Mutating a nanobody against the sulfur carrier protein ThiS

The target is the sulfur carrier protein ThiS: MTITVLVNGERRALEDPVELGALVARFTSAPSGVAAALNETVVPRSRWAATRLAEGDRVEILTAVQGG

The starting nanobody, numbered sequentially along its chain, is: QVQLQESGGGLVQAGESLRLSCAASGGISSVKAMGWFRQAPGKEREFVASIYLRIGYTYAMDFVKGRFTISRDNSKNTLYLQMNSLKPEDTAVYYCAAGNTNILQLSPSLVDYWGQGTQVTVSS

Modelled complex:
């Protein structure tokens, strides 16, 4: 079963269930210098694994430098 | 087109504070991030700090951490740089910058719009 979320303004289909931490890991492997927000609220890294995504959620993933 | 206008520069003594402002006008909805760069005489323009506008997330280089704070007003059309504990090496022209990016440490290639700059001079 899939859900659709926005990631940095673009629609993305994800297999439910999915946590914010898993989504971030798909976007970057950087160990630091990454911030994530869910529905305009910054989510601390310590909360990423416990933050479940739902249909229609808006996620912003910010990185300090452009990753390889 | 986005227009950026800096103000608040001036001459201060080491250890003093100064607050820069950047008024943005035009198609501001086309940018995701704003920030500050500085350029000392004979040096390249260097990134100082940025803010990601949608969520207000801020980022600053280590050489200014604890001394400079980037912020914006609630209208999101004015960007600020609060500069505390100023040192002579902070002397530079400070530029407001804006770009359409999710990268926090801006490079000039990520900047779509520049202000004209405001001079900050810190005397010892």
């Amino acid at each position: 079963m899939t859900i659709t979320v926005l990631v940095n303004g673009e629609r993305r289909a994800l297999e439910d269930p999915v946590e914010l931490g898993a989504l971030v890991a798909r976007f970057t492997s950087a160990p630091s210098g990454v911030a994530a927000a869910l529905n305009e609220t910054v989510v601390p890294r310590s909360r990423w694994a416990a933050t479940r995504l739902a249909e229609g959620d808006r996620v912003e993933i910010l990185t300090a430098v452009q990753g390889g | 087109q986005v227009q950026l206008q800096e103000s608040g520069g001036g001459l201060v003594q080491a250890g003093e504070s100064l607050r820069l402002s950047c008024a943005a006008s035009g198609g501001i909805s086309s940018v995701k991030a704003m920030g500050w760069f500085r350029q000392a005489p004979g040096k390249e323009r260097e990134f100082v700090a940025s803010i990601y506008l949608r969520i207000g997330y801020t980022y600053a280089m280590d050489f200014v951490k604890g001394r400079f704070t980037i912020s914006r007003d609630n209208s999101k059309n004015t960007l600020y740089l609060q500069m505390n504990s100023l040192k002579p090496e902070d002397t530079a022209v400070y530029y407001c910058a804006a770009g359409n990016t999710n990268i926090l440490q801006l490079s000039p290639s990520l900047v779509d719009y520049w202000g004209q700059g405001t001079q900050v001079t810190v005397s010892s």

Every structure here is predicted, and every effect rests on a computed interface score rather than a measurement.

The first variant changes R to M at position 54 in CDR2 and N to Y at position 102 in CDR3. R54 forms salt bridges with target E40 and E60 but lies near the like-charged target R58. N102 hydrogen-bonds to target N8, touches L62 and makes a backbone hydrogen bond with T63. The variant is superior by the score and becomes the parent sequence. M54 rests against both glutamates, while Y102 keeps its neighbours and hydrogen-bonds to the backbone of target N8. Relief of repulsion or added aromatic packing may be responsible.

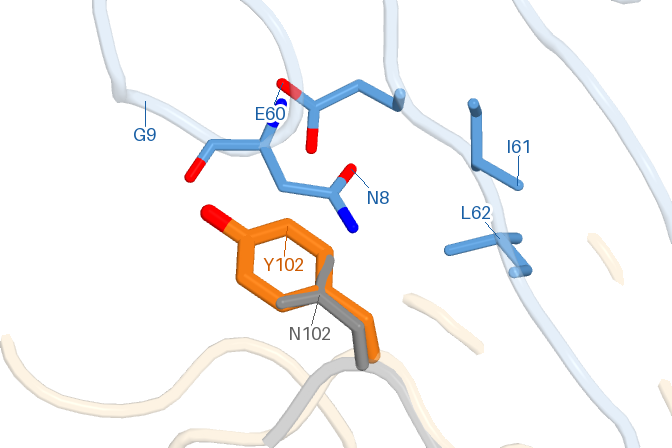
N to Y at position 102 near target N8, E60 and L62, with the old side chain gray, the new one orange and target residues blue. Each close-up shows one of several predicted models, with close polar atoms joined by dashes; the discussion ignores those that don't recur across predictions.

In CDR2, Y to F at position 52 is paired with I to V at position 55. Y52 hydrogen-bonds to target E60 and touches L62; I55 meets target A37, E40 and V42. The modelled interface improves, and both mutations are kept. F52 lies against target E60 and L62, V55 retains E40 and V42, and binder Y102 now reaches E60. The hydroxyl at 52 appears dispensable, though the gain could come from either mutation.

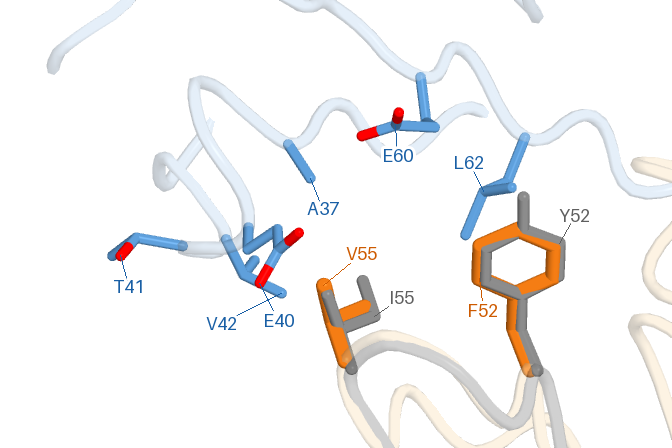
Y to F at position 52 and I to V at position 55, near target E40, V42, E60 and L62.

Next come V to K at position 55 and Y back to N at position 102. V55 touches target E40 and V42, and Y102 covers target N8, E60 and L62. Predicted affinity is far lower, so the parent sequence stands. The nanobody cannot be placed reliably, leaving no contacts to explain the loss.

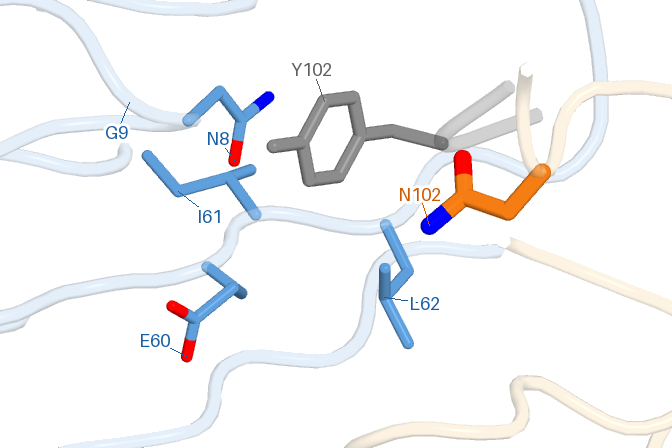
Y to N at position 102, overlaid on the parent's pose near target N8, E60 and L62.

A to I at position 33 alters a CDR1 residue with no consistent target contact. Predicted affinity is higher, and I33 joins the parent sequence. The isoleucine also lacks a lasting contact, so direct interactions do not explain the gain; it might support the neighbouring loops.

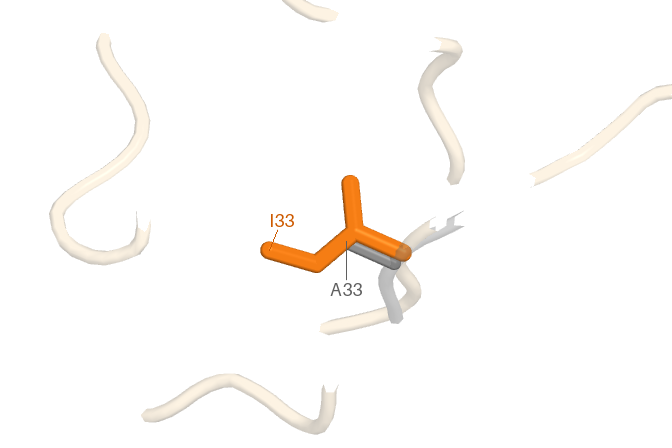
A to I at position 33, with no target residue close enough to show.

F to E at position 52 replaces the ring lying on target E60 and L62. The modelled interface deteriorates sharply, and F52 stays. No dependable pose emerges, but a carboxylate here would plausibly repel E60 and cover the leucine poorly.

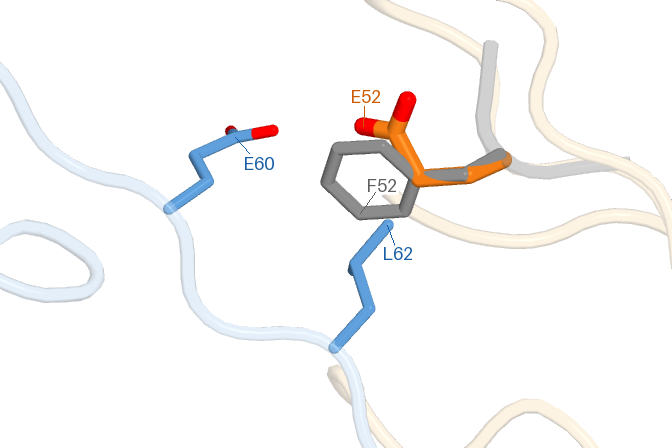
F to E at position 52, beside target E60 and L62.

Another variant combines Y to W at position 57 with Y to N at position 59. Y57 sits on target A35, V42 and L62, and Y59 on target A64. It is far inferior by the score and is dropped. With the binding geometry uncertain, extra bulk at 57 and lost packing at 59 both remain possible causes.

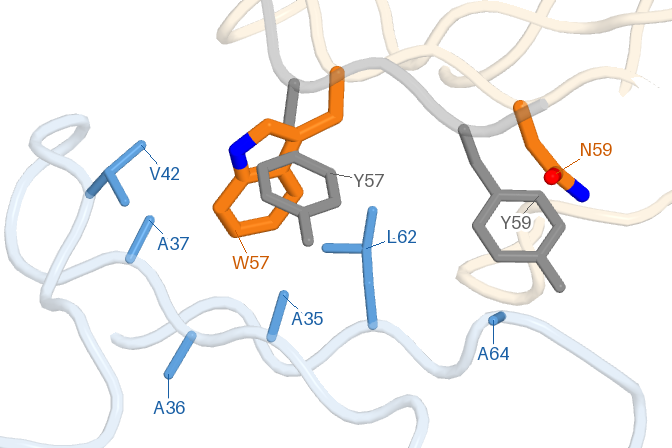
Y to W at position 57 and Y to N at position 59, near target A35, V42, L62 and A64.

Y to G at position 102 removes the side chain spanning target N8, E60 and L62. Predicted affinity is much lower, and the tyrosine is retained. Glycine keeps only the backbone bond to target T63, which suggests that main-chain pairing alone is insufficient here.

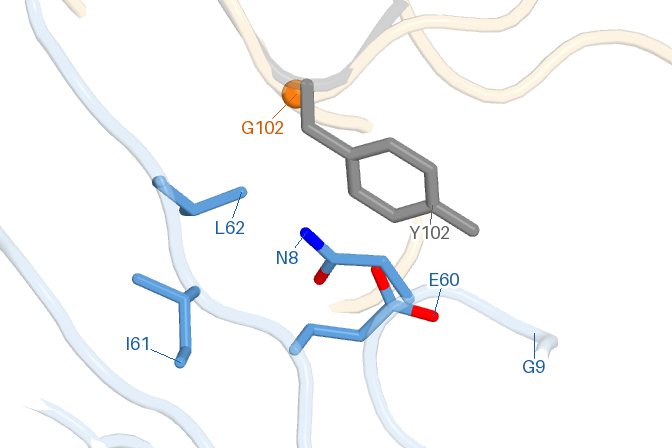
Y to G at position 102, near target N8, E60 and L62.

V to T at position 55 accompanies L to M at position 104. V55 touches target E40 and V42, while L104 contacts target L62 and pairs with the T63 backbone. The modelled interface deteriorates greatly, and neither mutation is kept. Both new residues hold the same partners, but binder Y102 loses its hydrogen bond to target N8. A more polar threonine or a more flexible methionine may fit less snugly, although the contacts reveal little.

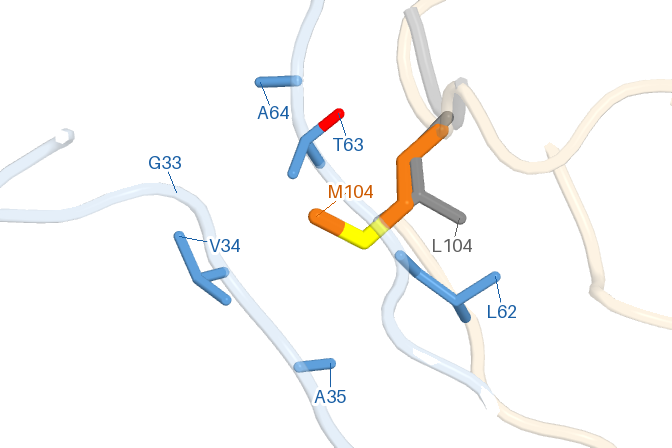
L to M at position 104, near target A35, L62, T63 and A64.

Y to E at position 57 exchanges the ring covering target A35, V42 and L62. This variant is far inferior by the score, and Y57 remains. E57 no longer reaches V42 and the bond from binder Y102 to target N8 disappears, although binder Q105 gains contact with target V65. A charged group probably suits this nonpolar patch poorly.

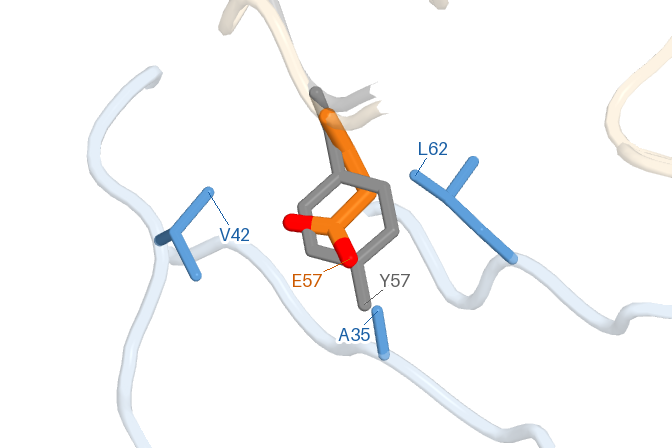
Y to E at position 57, beside target A35, V42 and L62.

F to W at position 52 and Y to Q at position 102 change two rings that share target E60 and L62, with Y102 also bonded to target N8. Predicted affinity is far lower, leaving the parent sequence unchanged. W52 extends to target A35, A36 and A37, while binder Y57 loses target V42 and L62. Q102 lacks the N8 hydrogen bond and the E60 contact, and binder K32 forms a salt bridge with E60. The larger indole may displace Y57, but the glutamine could also be at fault.

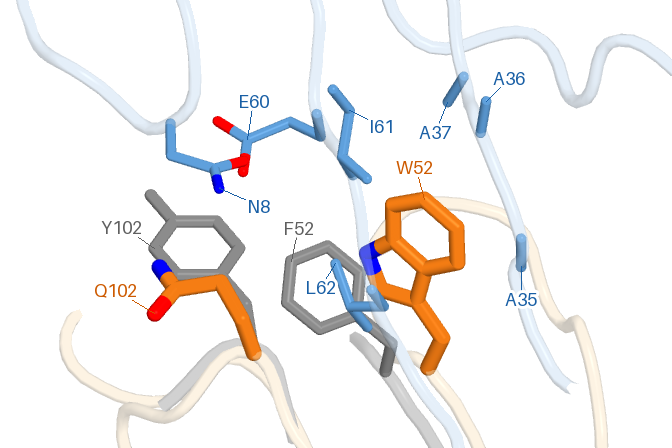
F to W at position 52 and Y to Q at position 102, near target N8, A35, A37, E60 and L62.

The same two rings over target E60 and L62 are then changed by F to R at position 52 and Y to L at position 102. The result is greatly inferior by the score and is set aside. The complex is too uncertain to interpret, though lost aromatic packing is a reasonable guess.

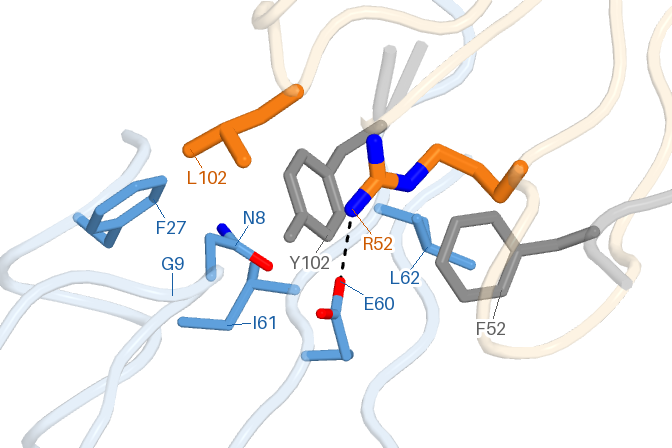
F to R at position 52 and Y to L at position 102, near target N8, F27, E60 and L62.

Y to D at position 102 substitutes an acid for the ring on target N8, E60 and L62. The modelled interface deteriorates severely, and Y102 stays. D102 still touches all three, but loses the N8 hydrogen bond and brings its negative charge close to E60. Binder K32 pairs with E60, and binder Y57 slips off target V42. Repulsion probably compounds the loss of the ring.

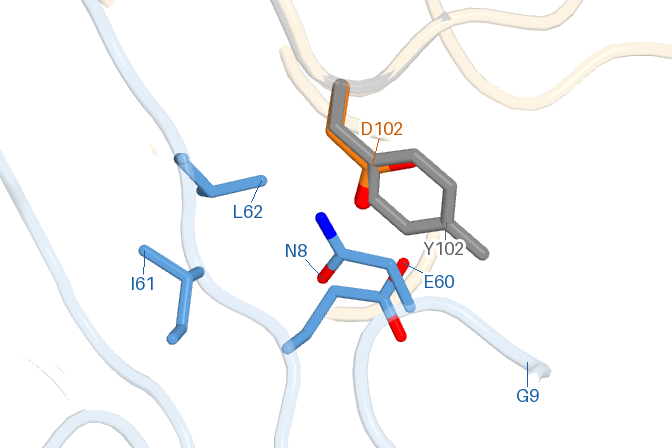
Y to D at position 102, near target N8, E60 and L62.

Further along CDR3, Q to Y at position 105 comes with S to L at position 107. Q105 touches target A64 and bonds to it backbone to backbone; S107 has no regular partner. Predicted affinity is much lower, and both mutations are discarded. Y105 meets A64 without the backbone bond, and L107 only grazes target V65. Binder Y102 loses its bond to target N8 and binder I103 leaves target Q66, suggesting that the loop has shifted.

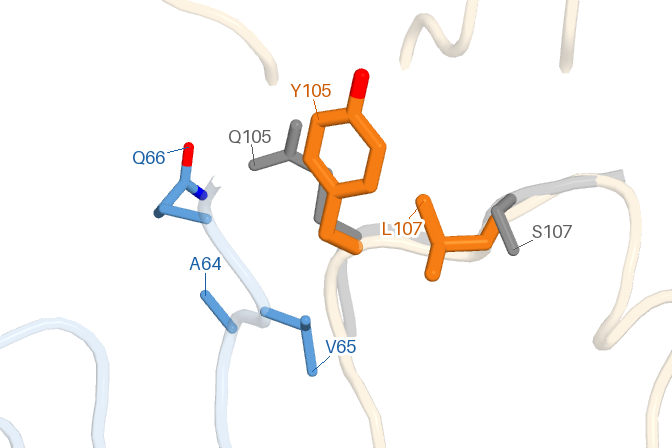
Q to Y at position 105 and S to L at position 107, near target A64, V65 and Q66.

F to W at position 52 now appears with L to S at position 110. F52 rests on target E60 and L62, whereas L110 merely brushes target Q66. The variant is far inferior by the score and is not adopted. S110 makes no stable contact, and binder L104 and Q105 gain target A64 and V65, respectively. W52 again spreads over target A35 to A37 as binder Y57 loses V42 and L62. The repetition supports crowding by tryptophan, though that mutation is never tested alone.

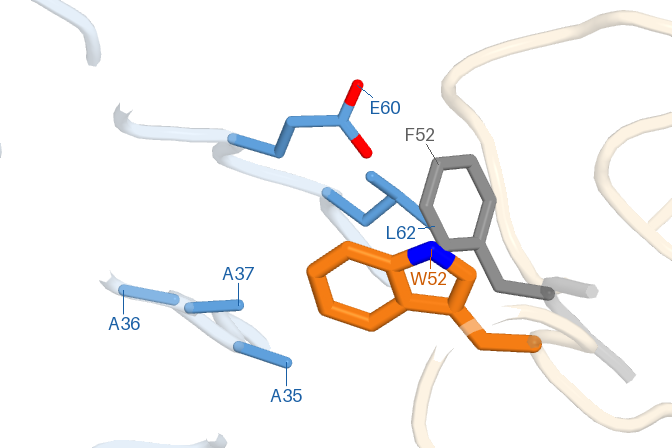
F to W at position 52, near target A35, A36, A37, E60 and L62.

Y to I at position 102 is combined with S to N at position 107. The tyrosine lies across target N8, E60 and L62, and the serine has no persistent contact. The modelled interface deteriorates steeply, so the parent sequence is kept. No trustworthy pose is available, but the other variants at 102 make the missing tyrosine the likelier cause.

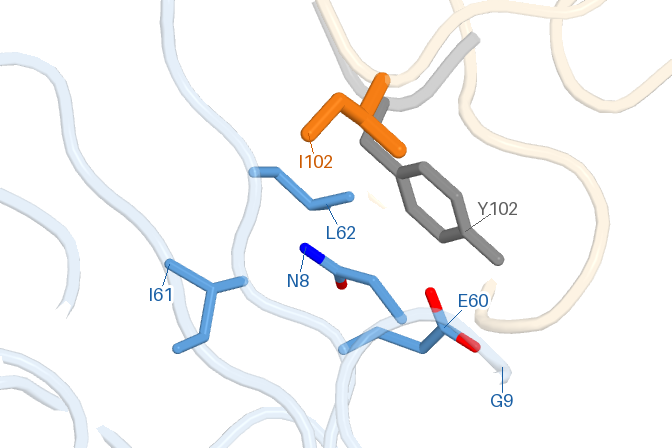
Y to I at position 102, near target N8, E60 and L62.

Y to L at position 102, on its own, replaces the ring on target N8, E60 and L62 with an aliphatic group. Predicted affinity is far lower, and the mutation is rejected. L102 keeps N8, L62 and the backbone bond to target T63, but loses E60 and the N8 hydrogen bond; binder Y57 also loses L62. Hydrophobicity alone seems no substitute for tyrosine's shape and hydroxyl.

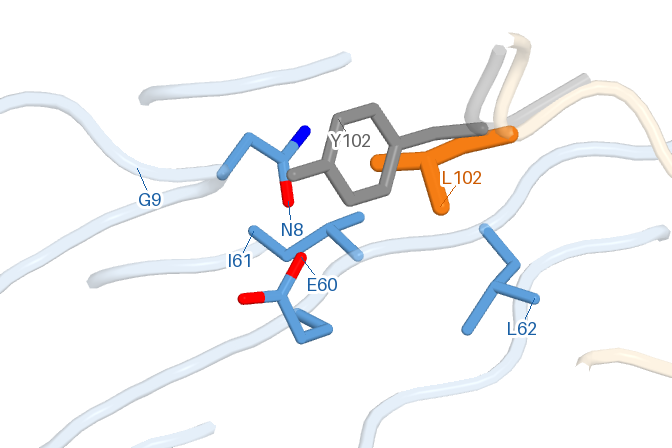
Y to L at position 102, near target N8, E60 and L62.

The best design carries I33, F52, M54, V55 and Y102, has a confidently predicted interface, and is far superior to the start by the score: QVQLQESGGGLVQAGESLRLSCAASGGISSVKIMGWFRQAPGKEREFVASIFLMVGYTYAMDFVKGRFTISRDNSKNTLYLQMNSLKPEDTAVYYCAAGNTYILQLSPSLVDYWGQGTQVTVSS

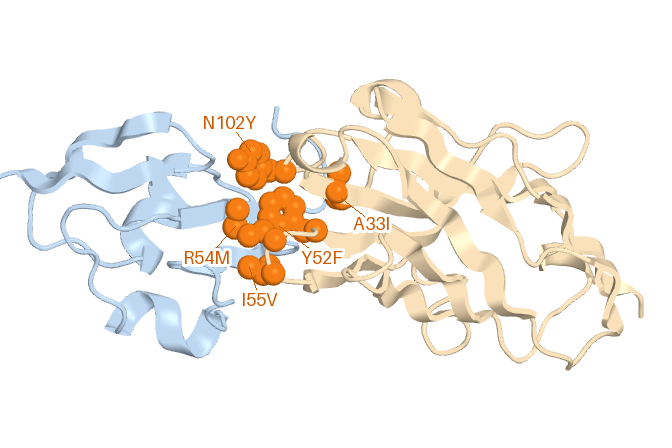
The final complex, with ThiS pale blue, the nanobody pale orange and the side chains that differ from the start as orange spheres.

The predictions favor a binder that gathers aromatic rings around target L62: phenylalanine at 52 beside target E60, tyrosine at 57 over target A35 and V42, and tyrosine at 102 reaching the backbone of target N8. Uncharged M54 and V55 suit the area around target E40, with no apparent need for salt bridges. Binder residues 102 to 105 follow target T63 to Q66, supplying backbone hydrogen bonds and hydrophobic packing from I103 and L104. Isoleucine is preferred to alanine at 33, perhaps for an indirect reason.

The predictions disfavor acids at 52, 57 and 102, and glycine or leucine in place of Y102. On the weaker evidence of paired mutations, they also argue against tryptophan at 52 or 57, charged or polar residues at 55, and changes that disturb the backbone pairing of CDR3.